Mutating a nanobody against a bacterial peptidase C39 domain-containing protein

The target was a bacterial peptidase C39 domain-containing protein, possibly a single domain of it: MLAGVPFHPQEDHQCGPASLATVLNYLGDPVTPEDIAGAIFRPGLRGTVSLDLALYPRGRGFSTRFFRGSPADVAAAVDAGTPLLVMIDYGFSGVHLFHYMVVTGYDGEGVRVNSGRQREQRISWARFLSDWSGADNWALLVERKPGRTPSQEKGQTPGQKQDQGSR

The starting nanobody, numbered sequentially rather than by an antibody scheme, was: EVQLVESGGRLVRTGGSLRLSCAASGSISGIFTYGWFRQAPGKEREVVALIPRFVDLSWHADFVKGRFTISRDNAKNTVYLQMNSLKPEDTAVYYCAALDYDTGETYWGQGTQVTVSS

The two are predicted to dock like this:
């Protein structure tokens, strides 16, 4: 179980940017869902794509890996002190309805997630795995690069101010 | 056991509007997603719109683009379909549906008839 995971309700944000902001904030980058949405929202798609979510943190000093996950991957991420960003499918009858959420904990009965307006919602393993399989078990792991802190690159300066002032 | 009861279907003129309601009752704790489906005579049932129960997103079929809007009121366990700019090809029996994760089954209402006259 992870303690202190931020919660970004999705009333004012898309689920992708809100979920990614949660992970980055937990790793020390105070970026907002709005900042992320502004950078990667695609008006023609009226949303964000999973690759954009996977690539955005790389420009802020993180490494990322996206993959087809398993219950063991959920456990490994949480046990290593890292929330896991996942995509699930709430659709049915041949229709996909993809949703991003953040796994913050697990036990023998299921997972705990920040999803939509639900903080630390418990979902049984059977339910989670079924919904996750509809999205091909898509998972995103975000880690700090060795020897660097993301806040130095993001908030080094409201640092565009200093660049603007020096030349 | 989940029971779904639709209401609001009627005869309307082309260009008119109609709001369908679906009241859900029974053991709904396992329900993840609600949907509206329709079936015209001699046609297969087709999905019109889906809405998850606990997150703010929805999906609409291309053929109702910008005309129909699914919504829900979880306090009343009710799902709605606002239907605007109706066309004769929207004539069908409209069904409310709910996916029960615990059983894997889809529950269906009895349907409500929408008829759009030229």
């Amino acid at each position: 179980m992870l303690a202190g995971v931020p919660f970004h309700p999705q009333e004012d944000h898309q689920c992708g940017p809100a979920s990614l902001a949660t992970v980055l904030n937990y790793l020390g980058d105070p970026v907002t869902p709005e900042d992320i949405a502004g950078a990667i929202f695609r008006p023609g798609l009226r949303g964000t794509v999973s690759l954009d979510l996977a690539l955005y943190p790389r420009g802020r000093g993180f490494s990322t890996r996206f993959f087809r996950g398993s219950p063991a991957d959920v456990a490994a991420a949480v046990d290593a002190g890292t929330p896991l960003l996942v995509m699930i499918d709430y659709g049915f009858s041949g229709v996909h309805l993809f949703h991003y959420m953040v796994v913050t904990g697990y036990d023998g009965e299921g997972v705990r997630v920040n999803s939509g307006r639900q903080r630390e919602q418990r979902i049984s393993w059977a339910r989670f795995l079924s919904d996750w399989s509809g999205a091909d078990n898509w998972a995103l792991l975000v880690e700090r690069k060795p020897g660097r802190t993301p806040s130095q690159e993001k908030g080094q300066t409201p640092g565009q101010k200093q660049d603007q002032g020096s030349r | 056991e989940v029971q779904l009861v639709e209401s609001g279907g009627r005869l309307v003129r082309t260009g008119g509007s109609l709001r369908l309601s679906c009241a859900a009752s029974g053991s709904i704790s396992g329900i993840f997603t609600y949907g509206w489906f329709r079936q015209a005579p001699g046609k297969e049932r087709e999905v019109v719109a889906l809405i998850p129960r606990f997150v703010d997103l929805s999906w609409h079929a291309d053929f109702v683009k910008g005309r129909f809007t699914i919504s829900r009121d979880n306090a009343k366990n009710t799902v709605y379909l606002q239907m605007n700019s109706l066309k004769p090809e929207d004539t069908a029996v409209y069904y409310c549906a709910a996916l029960d994760y615990d059983t894997g089954e889809t529950y269906w209402g009895q349907g409500t008839q929408v008829t759009v006259s030229s």

All structures and effects described here were predicted by a model, not measured, and real binding may differ.

The first mutant carried L99→R in CDR3, where leucine had rested against target F92. It came out ahead in the prediction and became the working design. Arginine kept that contact, probably through the nonpolar stem of its side chain, but no new contact explained the gain.

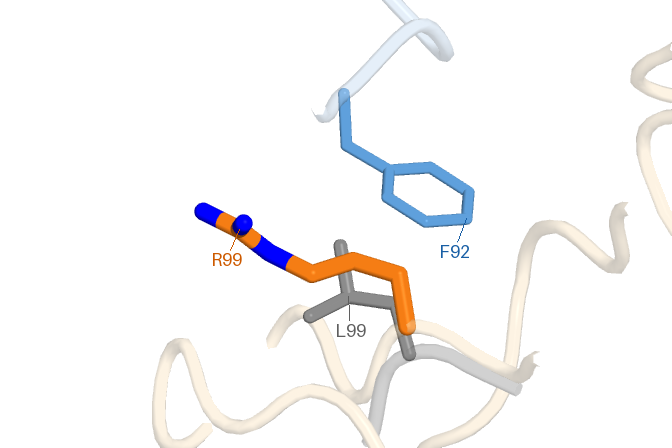
L99→R beside target F92, with the old side chain in gray, the new one in orange and the target in blue. Throughout, dashed lines are the polar contacts of just the one model drawn; the text follows the consensus of the predictions, so the two can differ.

Next came D56→S + L57→N + R99→Y. In CDR2, D56 had formed a salt bridge with target R117 and L57 had lain against target L97 and H99, while R99 touched target F92. The mutant fell behind the working design. S56 grazed target Q10, E11 and D12, N57 made hydrogen bonds with target D12 and the F98 backbone, and Y99 stayed on F92. The new polar contacts may not have repaid the lost packing and charge pairing.

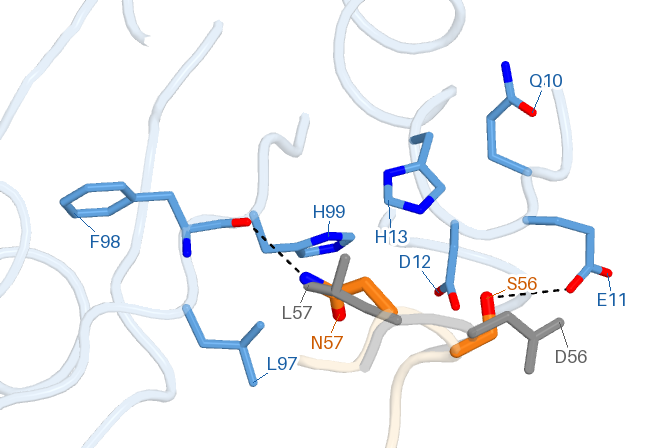
L57→N + D56→S with target residues including D12, L97, F98 and H99.

L57→M replaced only the leucine lying on target L97 and H99. The prediction put it about level, so leucine stayed. Methionine merely brushed target F98 and H99, suggesting that close packing here was not essential.

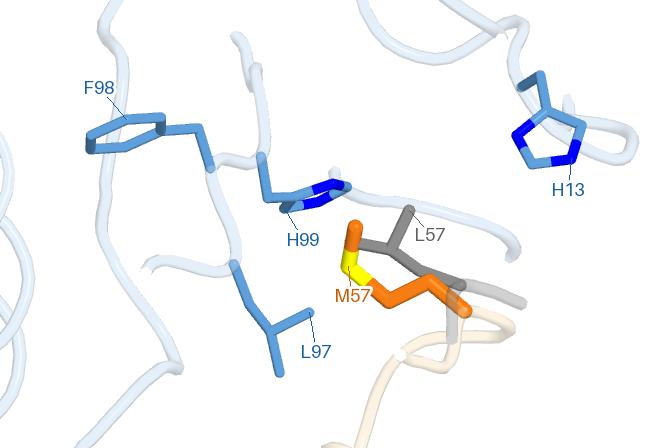
L57→M with target H13, L97, F98 and H99.

D56→S alone replaced the aspartate paired with target R117. This too finished roughly even and was not kept. Serine settled against target D12, so the salt bridge was probably either worth little or offset by the new contact.

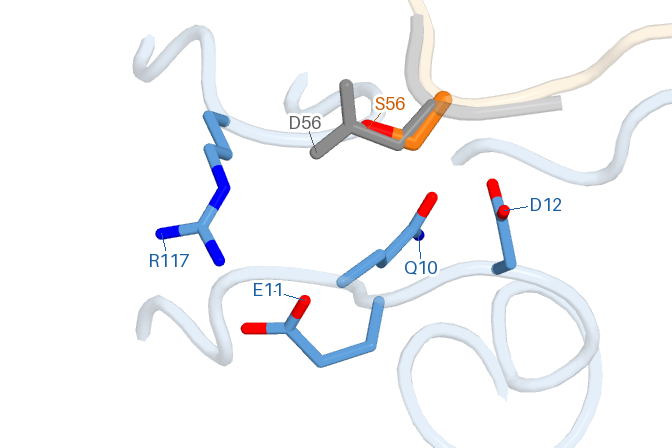
D56→S with target Q10, E11, D12 and R117.

F54→S + L57→Y + T106→K changed the leucine on target L97 and H99 along with two peripheral residues: F54 in CDR2 had grazed target Q118, and T106 in CDR3 target F92. The mutant came out far behind. Yet S54 hydrogen-bonded to target Y90, Y57 kept the leucine's partners and bonded to the target F98 backbone, and K106 lay against F92. Binder W59 and R99 also gained contacts, so the contacts did not explain the drop.

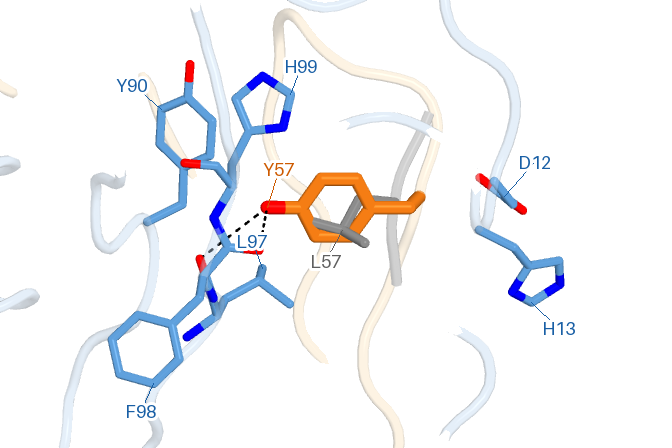
L57→Y with target residues including L97, F98 and H99.

V55→H altered the CDR2 valine that sat against target Y90 and H99. The prediction placed it far behind the working design. The complex could not be modelled with confidence, perhaps because a larger, polar ring fitted poorly between those target rings.

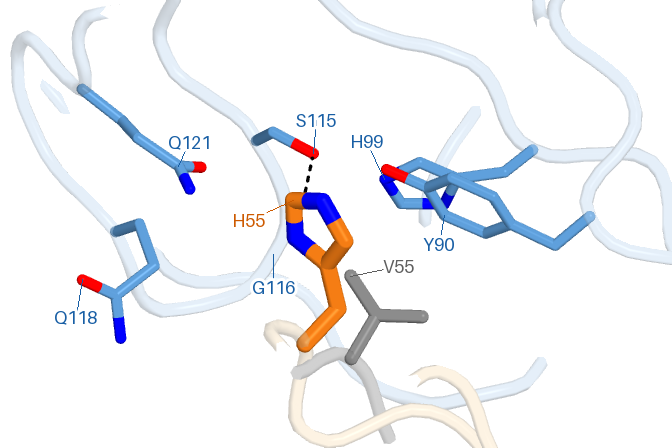
V55→H with target residues including Y90, H99 and S115.

V55→E swapped the same valine, on target Y90 and H99, for an acidic residue. It also landed far behind. The nanobody shifted on the target, and glutamate only skimmed target S115. The cost of burying a charge may have driven it from the valine's site.

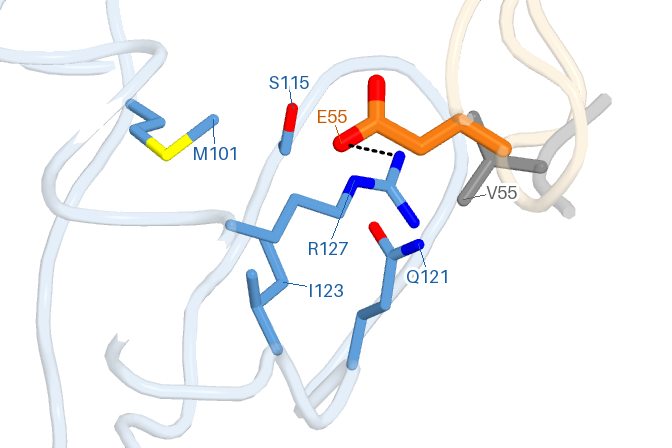
V55→E with target residues including S115, Q121 and I123, the old binder overlaid on the new pose.

V55→T + D56→Q + D102→Y changed that valine and two salt-bridged aspartates, D56 paired with target R117 and D102 in CDR3 with target R127. The mutant trailed by a wide margin. No reliable arrangement of the complex emerged. This fitted a preference for a small nonpolar residue at binder position 55, although removing both acids could also have mattered.

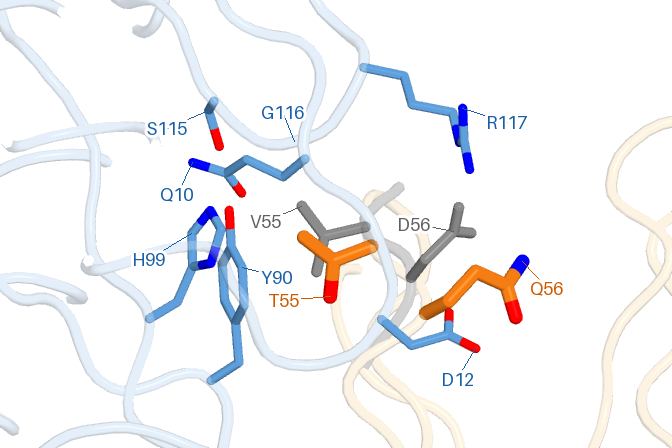
V55→T + D56→Q overlaid on the earlier pose, with target residues including Y90, H99 and R117.

T33→Y + L57→T + Y101→V spanned all three CDRs. T33 had hydrogen-bonded to the target Y90 backbone and touched F92, and L57 had touched target L97 and H99. Y101 had bonded to the backbone of target Y90 and G91 while resting on Y90 and D131. This combination came out far behind, and its placement on the target was uncertain. Crowding by tyrosine at position 33 was one possible cause, but no mutation could be singled out.

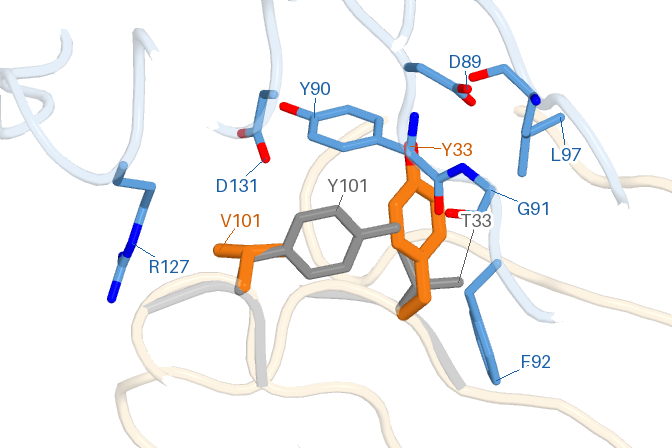
Y101→V + T33→Y overlaid on the earlier pose, with target residues including Y90, G91, F92 and D131.

Y101→S + D102→E + T106→I stayed within CDR3, replacing the tyrosine bonded to target Y90 and G91, the aspartate paired with target R127 and the threonine near target F92. The prediction put it ahead, and all three mutations joined R99 in the working design. S101 touched target R127 and bonded through its backbone to target S130. E102 kept the salt bridge while lying against target A126 and R127, and I106 packed against F92. Binder R99 gained a salt bridge with target D131, and binder F32 reached target I123. Together, the changes probably fitted the loop better to the target helix and gave F92 more nonpolar cover.

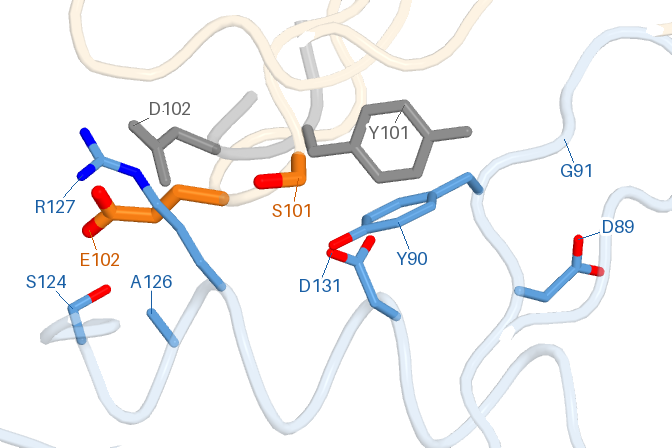
Y101→S + D102→E with target residues including Y90, A126, R127 and D131.

In S29→G + F32→T + P52→R, the CDR1 residue S29 had grazed target R127, and F32 had leaned on target Y90, I123 and R127. P52 in CDR2 had touched target Y90 and L97. The mutant fell far behind, with no dependable model of the complex. A long, charged arginine may have been hard to accommodate in the proline's nonpolar site, though it was not tested alone.

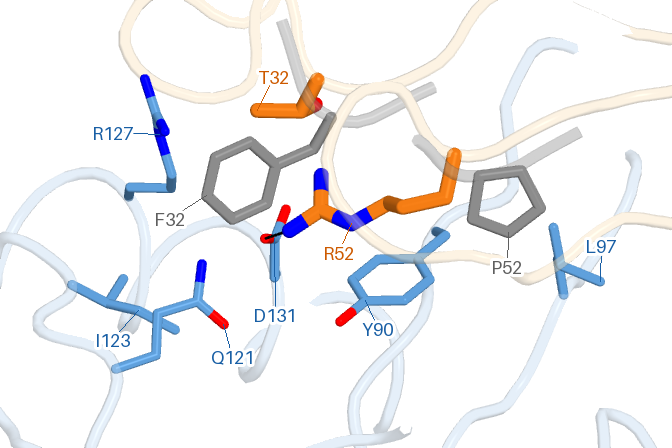
F32→T + P52→R with target residues including Y90, L97, I123 and R127.

F32→V put a smaller hydrophobic residue in place of the ring on target Y90, I123 and R127. It came out ahead and was carried forward. Valine still touched Y90 and R127, and binder A97 now met target F92. Binder E102 traded its R127 salt bridge for a hydrogen bond to target S124, and binder S101 left R127. The reduced bulk may have let CDR3 settle more comfortably.

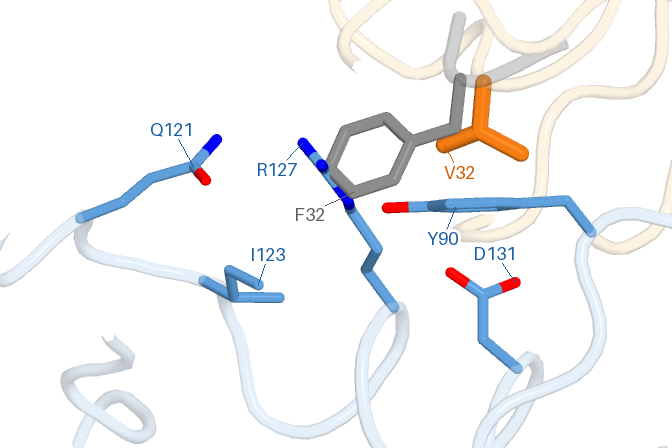
F32→V with target Y90, Q121, I123, R127 and D131.

D56→S + L57→S + S101→Y replaced the partners of target R117, L97 and H99, together with the serine now hydrogen-bonded to target S130 and D131. The prediction left it far behind. Both new serines bonded to target D12, Y101 lay on target A126 and R127, and binder E102 lost its contacts with target S124 and R127. Tyrosine may have displaced E102, with the lost leucine packing possibly adding to the cost.

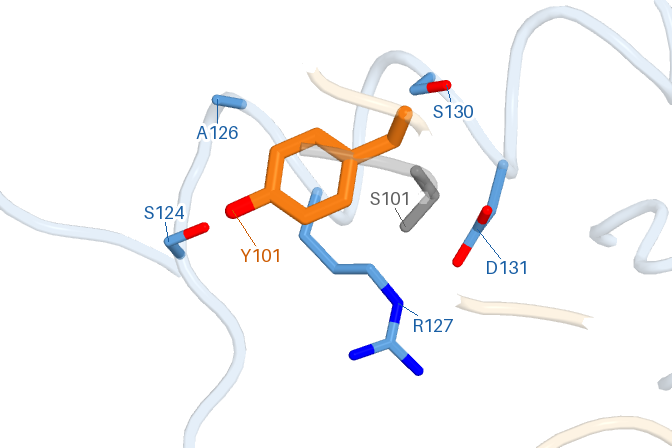
S101→Y with target S124, A126, R127, S130 and D131.

In I28→T + V32→A + S58→T, I28 in CDR1 had made no lasting contact, V32 had touched target Y90 and R127, and S58 in CDR2 had brushed target L97. The result was about a tie, leaving the working design unchanged. Alanine kept only Y90, and the two threonines behaved like their predecessors. A small nonpolar side chain seemed sufficient at position 32.

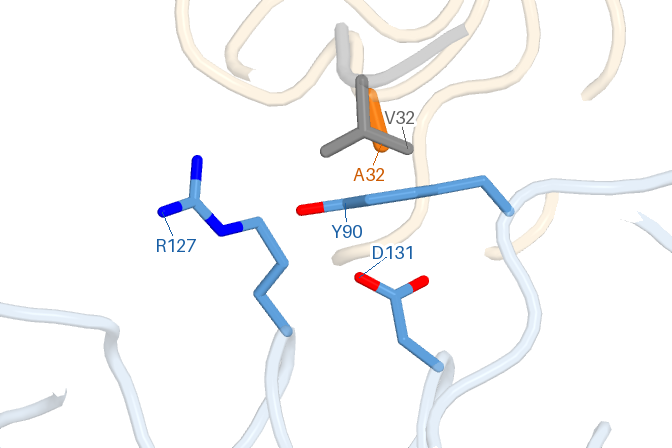
V32→A with target Y90, R127 and D131.

P52→A + R99→Y + S101→R changed the proline on target Y90 and L97 and both residues bonded to target S130 and D131, of which R99 also touched target F92. The mutant came out behind. A52 kept only Y90 and Y99 only F92, while R101 bonded to the backbone of target D89 and G91 and rested on S130 and D131. Binder W59 lost target L97, and binder E102 lost target S124. Thinner packing on L97 and lost bonds to the helix probably outweighed the gains.

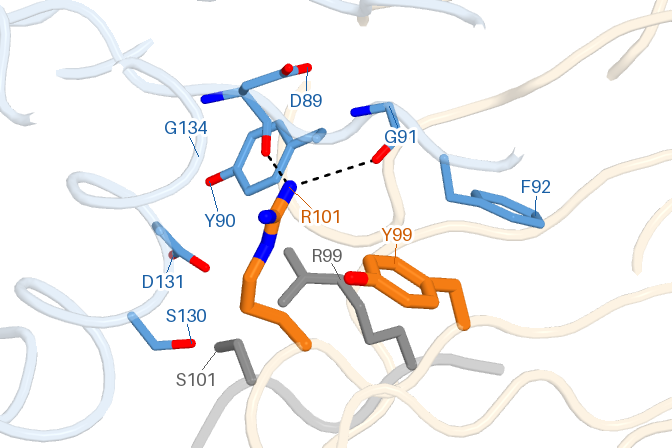
S101→R + R99→Y with target residues including D89, G91, F92, S130 and D131.

The best design overall carried F32→V + L99→R + Y101→S + D102→E + T106→I. It came out far ahead of the start in the prediction, with a confidently modelled interface, and its sequence was: EVQLVESGGRLVRTGGSLRLSCAASGSISGIVTYGWFRQAPGKEREVVALIPRFVDLSWHADFVKGRFTISRDNAKNTVYLQMNSLKPEDTAVYYCAARDSETGEIYWGQGTQVTVSS

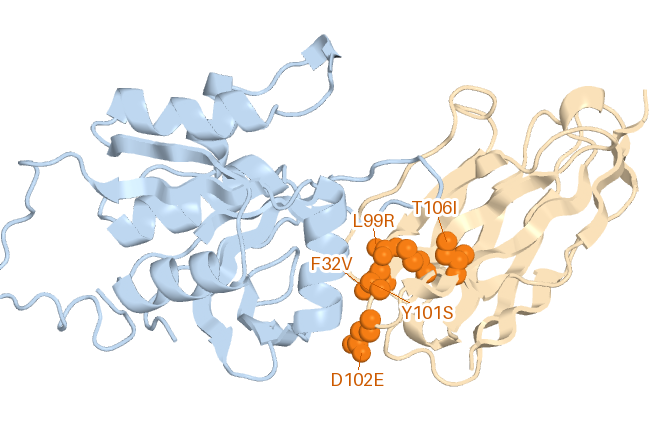
The final complex, with the target in pale blue, the binder in pale orange and side chains that differ from the start as orange spheres.

The predictions favored a binder that surrounded the target stretch from Y90 to H99 with mostly nonpolar side chains. Binder F37, L50, A97 and I106 gathered around target F92, and binder V47, L50 and W59 covered target V95. Binder P52, V55 and L57 together met target Y90, L97 and H99, while binder T33 bonded to the Y90 backbone. Compact residues suited the area beside Y90: valine came out ahead of phenylalanine at position 32, and every mutant with a polar or charged replacement for V55 fell far behind.

Along the target helix, the predictions favored a polar CDR3, with arginine at 99 reaching from target F92 to D131, serine at 101 bonding to target S130 and D131, and glutamate at 102 beside target S124 and R127. Bulky replacements at 33, 52 or 101 and tyrosine at 99 looked best avoided, though they were tried only in combinations. Positions 56 and 57 each tolerated a single change, and extra hydrogen bonds in that region did not by themselves signal stronger predicted binding.